# Mutating an antibody Fv against a DUF4224 protein

The target was a DUF4224 domain-containing protein from Pseudomonadota.

Target sequence: MSIFLDDDDVARLAGTKIKSRQVAQLRIMGILFYINAAGRPVVPRSAVEGNNQPLNQDQSWTPNVLKHG

Starting Fv, numbered sequentially along each chain: VH: QVQLQQSGPRLVRPSQTLSLTCAISGDSVSRNFAASSWIRQSPSRGLEWLGRTSYKLEWKNDYAVSVKSRITVNPDTSRNQFTLQLNSVTPEDTALYYCARPGETGNVIDQSLLHYWGQGTLVTVSS VL: QSALTQPASVSGSPGQSITISCTGTSSDIDDDNLVNWYQQHPDKAPKVLLYENSLRPSGVSSRFSGSKSGNTASLTISGLQAEDQADYHCSSATDSGTIVFGGGTKLTVL

In silico complex, binder last:
């Protein structure tokens, strides 16, 4: 399993296949990412998957959009 | 604070190799996605990106088509610097040479955004 | 010969607005590319002015704005000031991962 999302995953996450719009959307979502040499966003899996905490045990609220960091 | 300090000779004879060094302080040459680039500038050609070395799981080099047969860009992790070598120079290679690296914009590193620049080295190629 | 076409020079008076264009082929500038702009004063290295078509780094005045339509990116400077007299360069990352620049535009403040 790659430590980065593949292109289809990024398109699904950002809601578009256009890389410049993907970059804009990822910034709005506060997601950590990189921009590679061809201008494509590269998103670490850890930026969207979190730490695998059980949300139903000690948390009453989870945002729809993951925060950066 | 990230700073780039260039060094190398200012006069090179035709057919020789032009060699320049860019020393990095405040960042690592091996920082993921932080490409280390060389750019040159002349009145006739403006700004011209020559090539880069970058680390993403492994080192990768990319070069402009116009110089690809003559150029090498190498990282030196032990000295935290990177170098330009341009072989078989002619007077057409006379230019102001810069090294450059990306910065962070928010929490994003963009390999193509040249945020930090060295001071520039004017290299003259003449007999 | 530059991959991106910019006017060689533009002039304006203090307080006016001016626009500098940057035109490329579909492979260099389209909906899919991110265009960056650099400002370069005499004897200085270029400095990032705009990135990702229109975003400003910290410290860059809101008088500088960017847009992109079709194969043309545009830099607009409103409220022109003497300090804006400089060279302006656009750049784009190609699909093959190289960087291309425009030929540069010399802005003269009259």
């Amino acid at each position: 399993m790659s430590i980065f999302l593949d292109d289809d995953d990024v398109a699904r996450l950002a809601g578009t296949k256009i890389k410049s719009r993907q970059v804009a959307q990822l910034r709005i979502m506060g997601i950590l990412f990189y921009i590679n040499a061809a201008g494509r966003p590269v998103v670490p899996r850890s930026a969207v998957e979190g730490n695998n905490q059980p949300l139903n045990q000690d948390q009453s609220w989870t945002p729809n959009v993951l925060k950066h960091g | 604070q990230v700073q780039l300090q260039q060094s190398g000779p200012r006069l090179v004879r035709p057919s020789q190799t032009l060699s320049l060094t860019c020393a990095i302080s405040g960042d690592s040459v091996s920082r993921n996605f932080a490409a280390s680039s060389w750019i040159r500038q002349s009145p006739s050609r403006g700004l011209e990106w020559l090539g880069r070395t970058s680390y993403k799981l492994e080192w990768k080099n990319d070069y402009a088509v116009s110089v690809k047969s003559r150029i090498t860009v190498n990282p030196d992790t032990s000295r935290n610097q990177f170098t330009l070598q341009l072989n078989s120079v002619t007077p057409e290679d006379t230019a102001l040479y810069y090294c450059a690296r990306p910065g962070e914009t928010g929490n994003v590193i963009d390999q193509s955004l040249l945020h930090y620049w060295g001071q520039g080295t004017l290299v003259t190629v003449s007999s | 010969q530059s991959a991106l076409t910019q006017p060689a020079s533009v002039s304006g008076s203090p307080g006016q607005s001016i626009t500098i264009s940057c035109t490329g082929t579909s492979s260099d500038i389209d909906d899919d590319n991110l265009v960056n702009w650099y400002q370069q004063h005499p004897d200085k290295a270029p400095k990032v002015l705009l990135y990702e078509n229109s975003l400003r780094p910290s410290g860059v005045s809101s008088r500088f704005s960017g847009s992109k339509s079709g194969n043309t990116a545009s830099l607009t400077i409103s409220g022109l000031q003497a300090e804006d007299q400089a060279d302006y360069h656009c750049s784009s990352a190609t699909d093959s991962g190289t960087i291309v620049f425009g030929g540069g535009t010399k802005l003269t403040v009259l």

All structures and binding changes were computed by a model that judged each variant's interface, and none was measured.

## 1. Light Asp95 to Lys

Light Asp95, in CDR-L3, formed a salt bridge with target Lys19. Reversing its charge with Lys was expected to leave binding about as it was. The new side chain only grazed target Ala38, but light Asp32 took up a salt bridge with Lys19, which may have compensated. Heavy Asn107 also gained a backbone hydrogen bond with target Phe33. The starting design remained the parent, the best design so far.

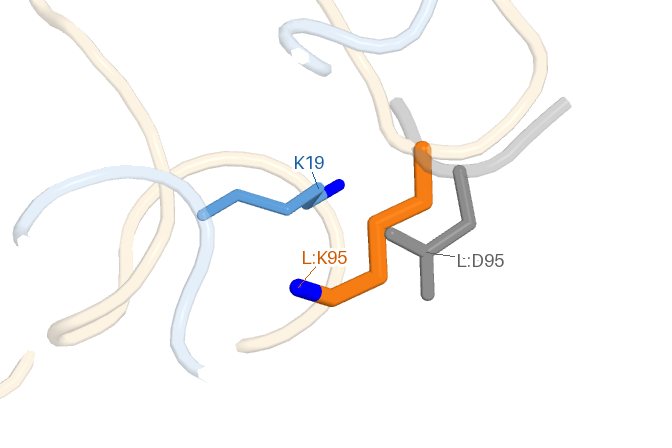
Light Asp95 to Lys beside target Lys19, with the old side chain gray, the new one orange and the target blue. Dashes in these pictures mark polar contacts in a single prediction; some don't hold up in repeat predictions, and the text doesn't count them.

## 2. Heavy Val108 to Lys

Heavy Val108, in CDR-H3, nestled against target Arg27, Phe33 and Ile35. Engineered into the parent, Lys loosened predicted binding sharply and was dropped. The complex could not be modelled reliably. A long, positive side chain probably suited neither the hydrophobic patch nor the like charge of Arg27.

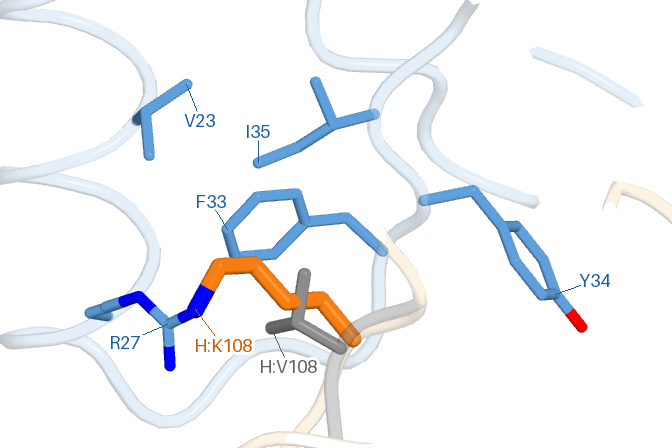
Heavy Val108 to Lys, overlaid on the parent's pose, with target Val23, Arg27, Phe33, Tyr34 and Ile35.

## 3. Light Glu52 to Trp

Light Glu52, in CDR-L2, lay against the target's helical Val23 and Arg27, forming a salt bridge with the latter. The variant carrying Trp was predicted to fall far short of the parent and was discarded. Its placement was uncertain, but losing the charge pair and adding a bulky ring were plausible causes.

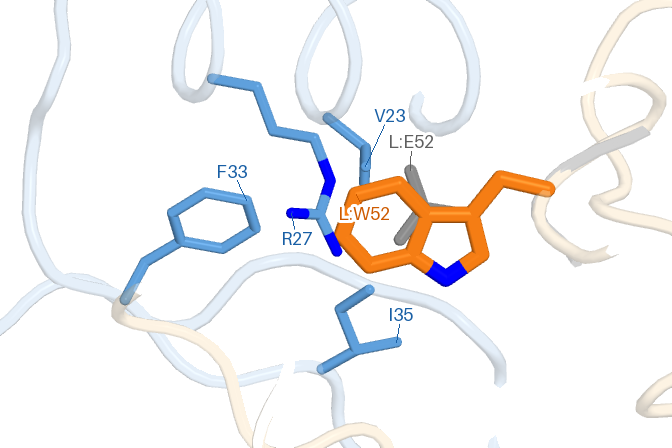
Light Glu52 to Trp, overlaid on the parent's pose, with target Val23, Arg27, Phe33 and Ile35.

## 4. Heavy Gly106 to Tyr

Heavy Gly106, in CDR-H3, only brushed target Arg27. Tyr was expected to make little difference to binding, so Gly stayed. The ring scarcely reached Arg27 either, which may explain the indifference. Elsewhere, light Asp31 gained a salt bridge with target Arg21, while light Glu52 lost its packing against target Val23.

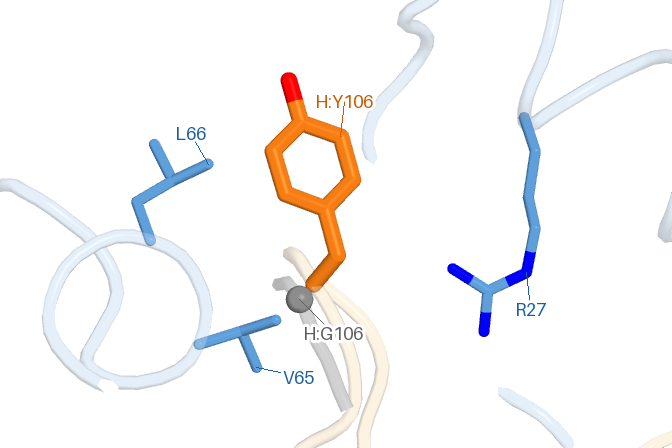
Heavy Gly106 to Tyr, with the parent overlaid on the variant's pose, and target Arg27, Val65 and Leu66.

## 5. Heavy Gln111 to His

Heavy Gln111, in CDR-H3, paired backbone to backbone with target Ile35, rested on Asn36 and hydrogen-bonded to the backbone of Ala37. Introduced into the parent, His weakened modelled binding and was not kept. No dependable structure emerged, but a rigid ring may have been unable to reproduce the reach and bonding geometry of the flexible amide.

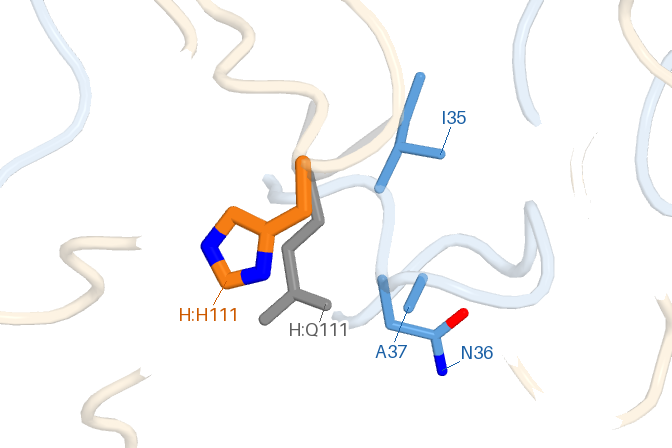
Heavy Gln111 to His with target Ile35, Asn36 and Ala37.

## 6. Light Gly97 to Asp

Light Gly97, in CDR-L3, made only glancing contact with Ala37 and Ala38 in a target loop. The variant carrying Asp outperformed the parent in predicted binding and replaced it. The new side chain settled against Ala37, supplying surface that glycine lacked. More distant changes may also have helped: light Asp31 met target Ile18 and formed a salt bridge with target Arg21, and light Asp32 formed one with target Lys19.

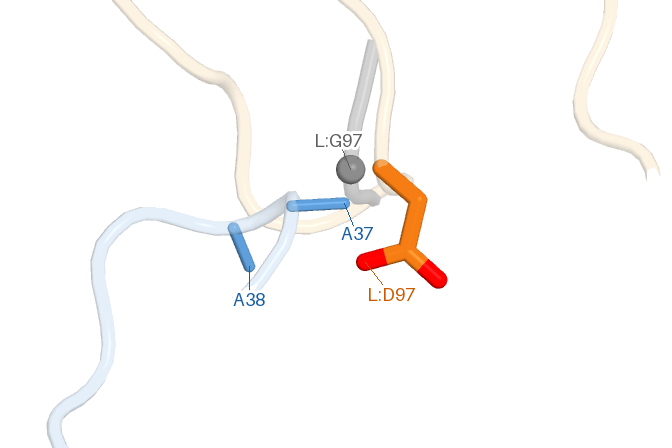
Light Gly97 to Asp, with the parent overlaid on the variant's pose, and target Ala37 and Ala38.

## 7. Light Asp95 to Arg

In the new parent, light Asp95 still paired with target Lys19. Arg was expected to weaken binding greatly and was rejected. There was no trustworthy structure to explain why. Charge reversal alone seemed insufficient, since Lys had been tolerated. Arginine's larger head group, or the presence now of light Asp97, may have made the difference.

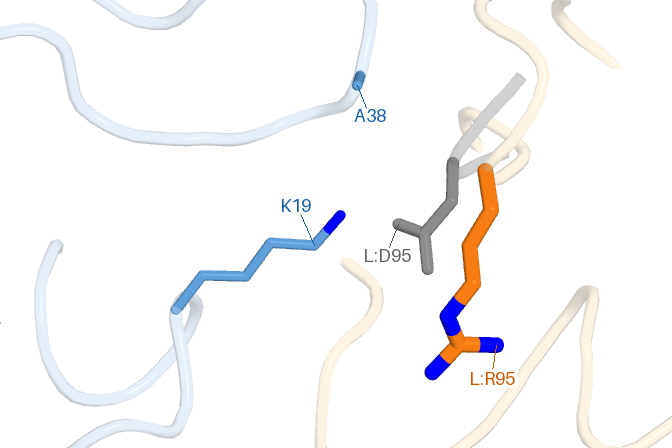
Light Asp95 to Arg with target Lys19 and Ala38.

## 8. Light Ala93 to Met

Light Ala93, in CDR-L3, sat against target Ala38. Built into the parent, Met loosened computed binding severely, so Ala stayed. The binder could not be placed with confidence. There was probably too little room for a long side chain so near the target loop.

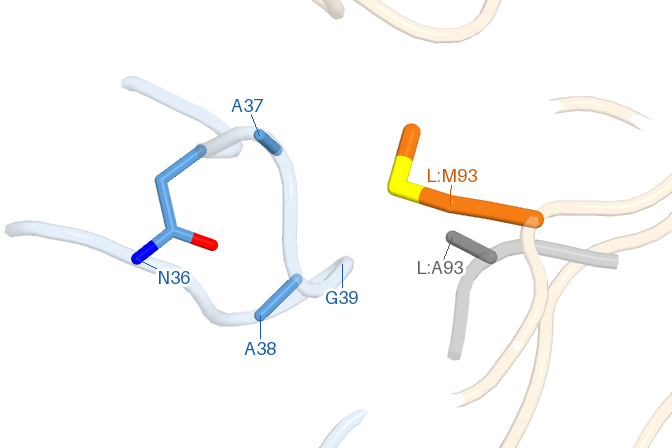
Light Ala93 to Met with target Asn36, Ala37, Ala38 and Gly39.

## 9. Heavy Val108 to Leu

Heavy Val108 now touched target Arg27, Phe33, Tyr34 and Ile35. The variant carrying Leu was predicted to bind less well than the parent and was set aside. Leu kept the contacts with Phe33 and Ile35 but lost those with Arg27 and Tyr34. Together with the Lys result, this suggested that the site favored valine's compact, branched shape as well as its hydrophobicity.

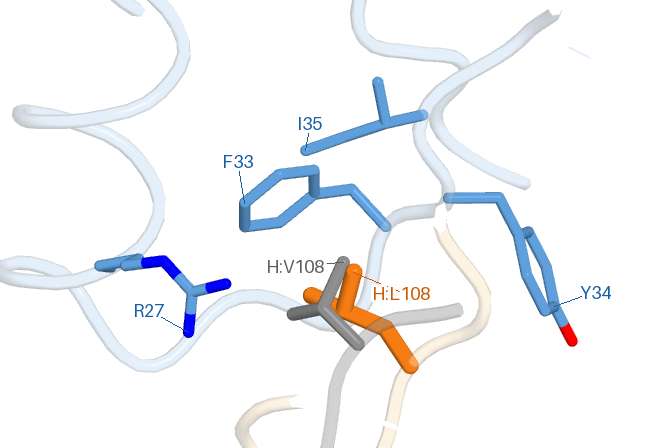
Heavy Val108 to Leu with target Arg27, Phe33, Tyr34 and Ile35.

## 10. Heavy Asn32 to Leu

Heavy Asn32, in CDR-H1, had no consistent contact with the target. Leu was expected to improve binding, and this variant became the parent. Leu leaned on target Tyr34, probably extending the hydrophobic contact made by neighboring heavy Phe33. The light chain's packing shifted too: its Leu34 gained target Val23 and its Glu52 gained target Arg27, while its Asp31 lost target Ile18 and its Ala93 eased away from target Ala38.

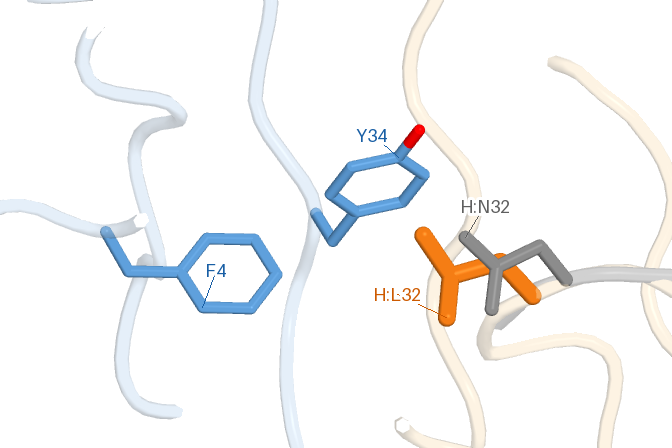
Heavy Asn32 to Leu with target Phe4 and Tyr34.

## 11. Light Ala93 to Pro

Light Ala93 by now only skimmed target Ala37, Ala38 and Gly39. Placed in the parent, Pro roughly preserved predicted binding and was not carried forward. It restored packing against Ala38 without evident benefit. Unlike Met, it was presumably compact enough to fit.

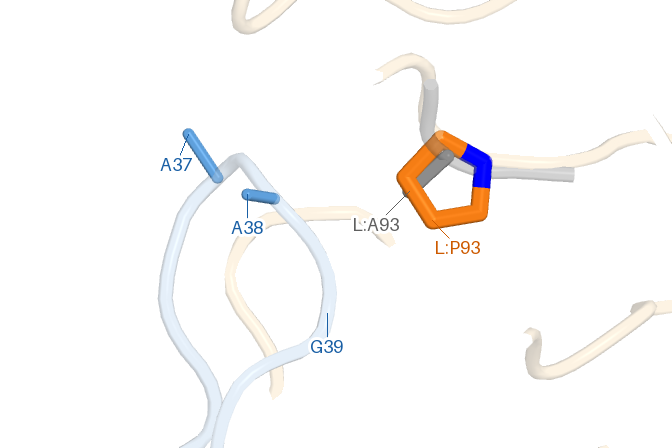
Light Ala93 to Pro with target Ala37, Ala38 and Gly39.

## 12. Heavy Leu57 to Ser

Heavy Leu57, in CDR-H2, rested on target Ile3 and Phe4. The variant carrying Ser about matched the parent in modelled binding, and Leu was retained. Ser made no lasting contact, so this hydrophobic touch near the target's N-terminus apparently contributed little.

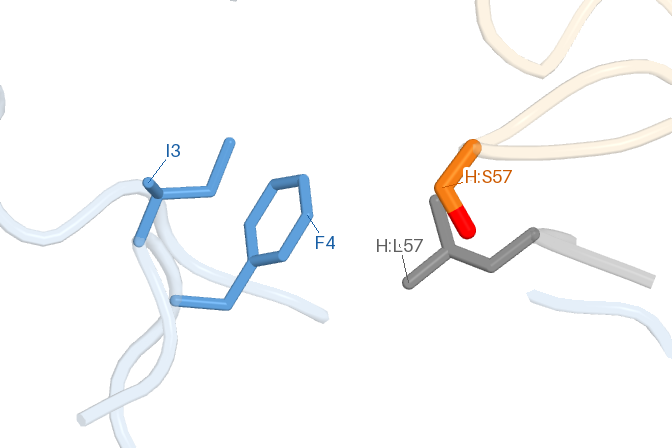
Heavy Leu57 to Ser with target Ile3 and Phe4.

## 13. Light Tyr51 to Leu

Light Tyr51, a framework residue, hardly reached target Arg27. Leu was expected to leave binding much the same, and the parent stood. Leu stayed just as marginal, which probably explained the tolerance. Light Leu55 gained packing against Arg27, while light Leu34 lost it against target Val23.

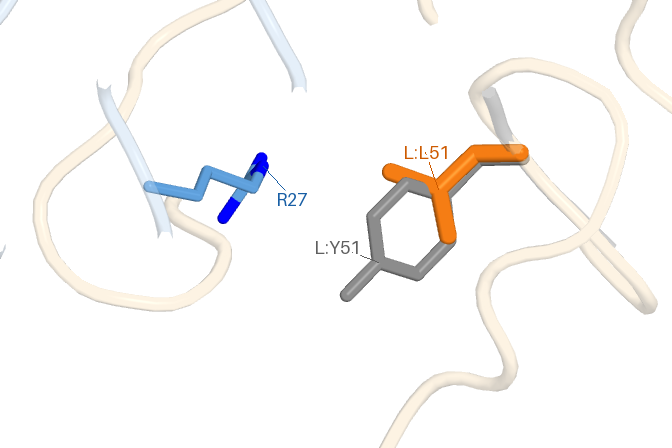
Light Tyr51 to Leu with target Arg27.

## 14. Heavy Ser112 to Asn

Heavy Ser112, in CDR-H3, lightly touched target Asn36 and Ala37. Engineered into the parent, Asn tightened predicted binding and was carried forward. It hydrogen-bonded to the backbone of target Asn36 and pressed against Ala37, suggesting that the longer amide spanned a gap that serine could not. Heavy Asn107 also gained a hydrogen bond to the backbone of target Gly30.

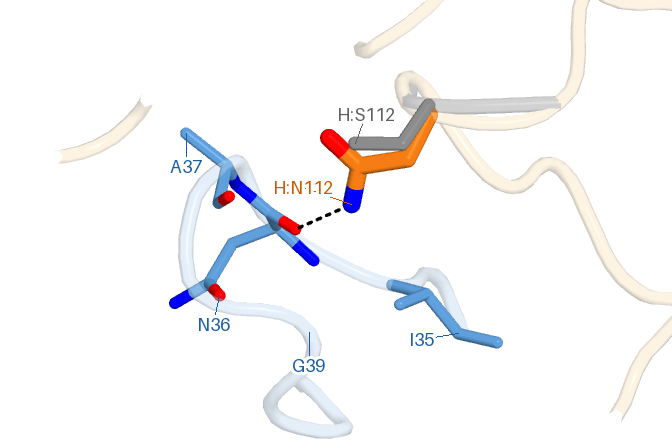
Heavy Ser112 to Asn, with the parent overlaid on the variant's pose, and target Ile35, Asn36, Ala37 and Gly39.

## 15. Light Asp31 to Ile

Light Asp31, in CDR-L1, hydrogen-bonded through its backbone to target Ser20. The variant carrying Ile was computed to bind about as well as the parent and was not adopted. Ile added contact with target Ile18 and kept the hydrogen bond, probably because a backbone bond depends little on the side chain.

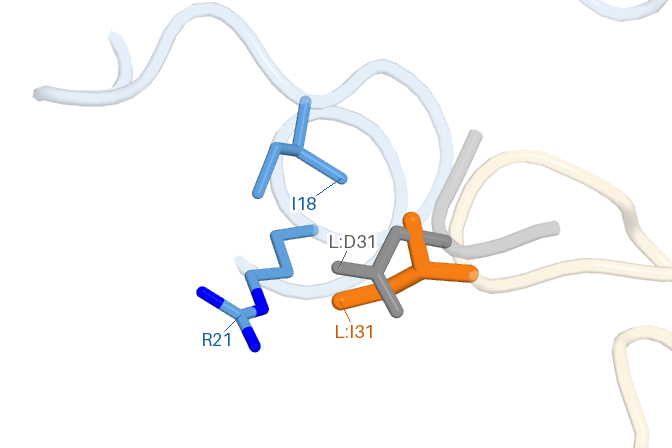
Light Asp31 to Ile with target Ile18 and Arg21.

## The final design and the target's preferences

The best design combined light Gly97 to Asp, heavy Asn32 to Leu and heavy Ser112 to Asn. It was predicted to bind far better than the start, with a confidently modelled interface.

Final sequence: VH: QVQLQQSGPRLVRPSQTLSLTCAISGDSVSRLFAASSWIRQSPSRGLEWLGRTSYKLEWKNDYAVSVKSRITVNPDTSRNQFTLQLNSVTPEDTALYYCARPGETGNVIDQNLLHYWGQGTLVTVSS VL: QSALTQPASVSGSPGQSITISCTGTSSDIDDDNLVNWYQQHPDKAPKVLLYENSLRPSGVSSRFSGSKSGNTASLTISGLQAEDQADYHCSSATDSDTIVFGGGTKLTVL

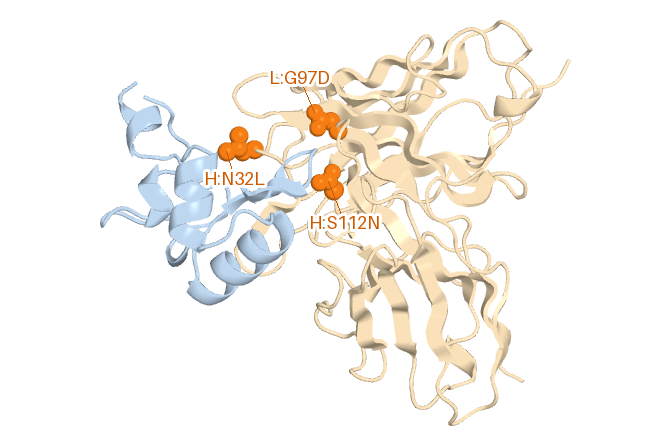
The final complex, with the target pale blue, the binder pale orange and the mutated side chains as orange spheres.

The predictions favored a CDR-H3 that ran along the target's Phe33 to Asn36 strand, held by backbone hydrogen bonds from heavy Asn107, Ile109 and Gln111. They preferred compact, hydrophobic Val at heavy 108, and amides able to reach the target backbone at heavy 111 (Gln) and 112 (Asn). Around that core, they favored hydrophobic heavy Leu32 beside heavy Phe33 on target Tyr34, acidic light Glu52 opposite target Arg27, and light Asp97 against target Ala37.

The predictions argued against Lys or Leu at heavy 108, His at heavy 111, Trp at light 52, Arg at light 95, and Met in place of a compact residue at light 93. The mutations tried at heavy 57 and 106 and at light 31 and 51 made little difference, so gaining or losing a contact did not by itself change predicted binding.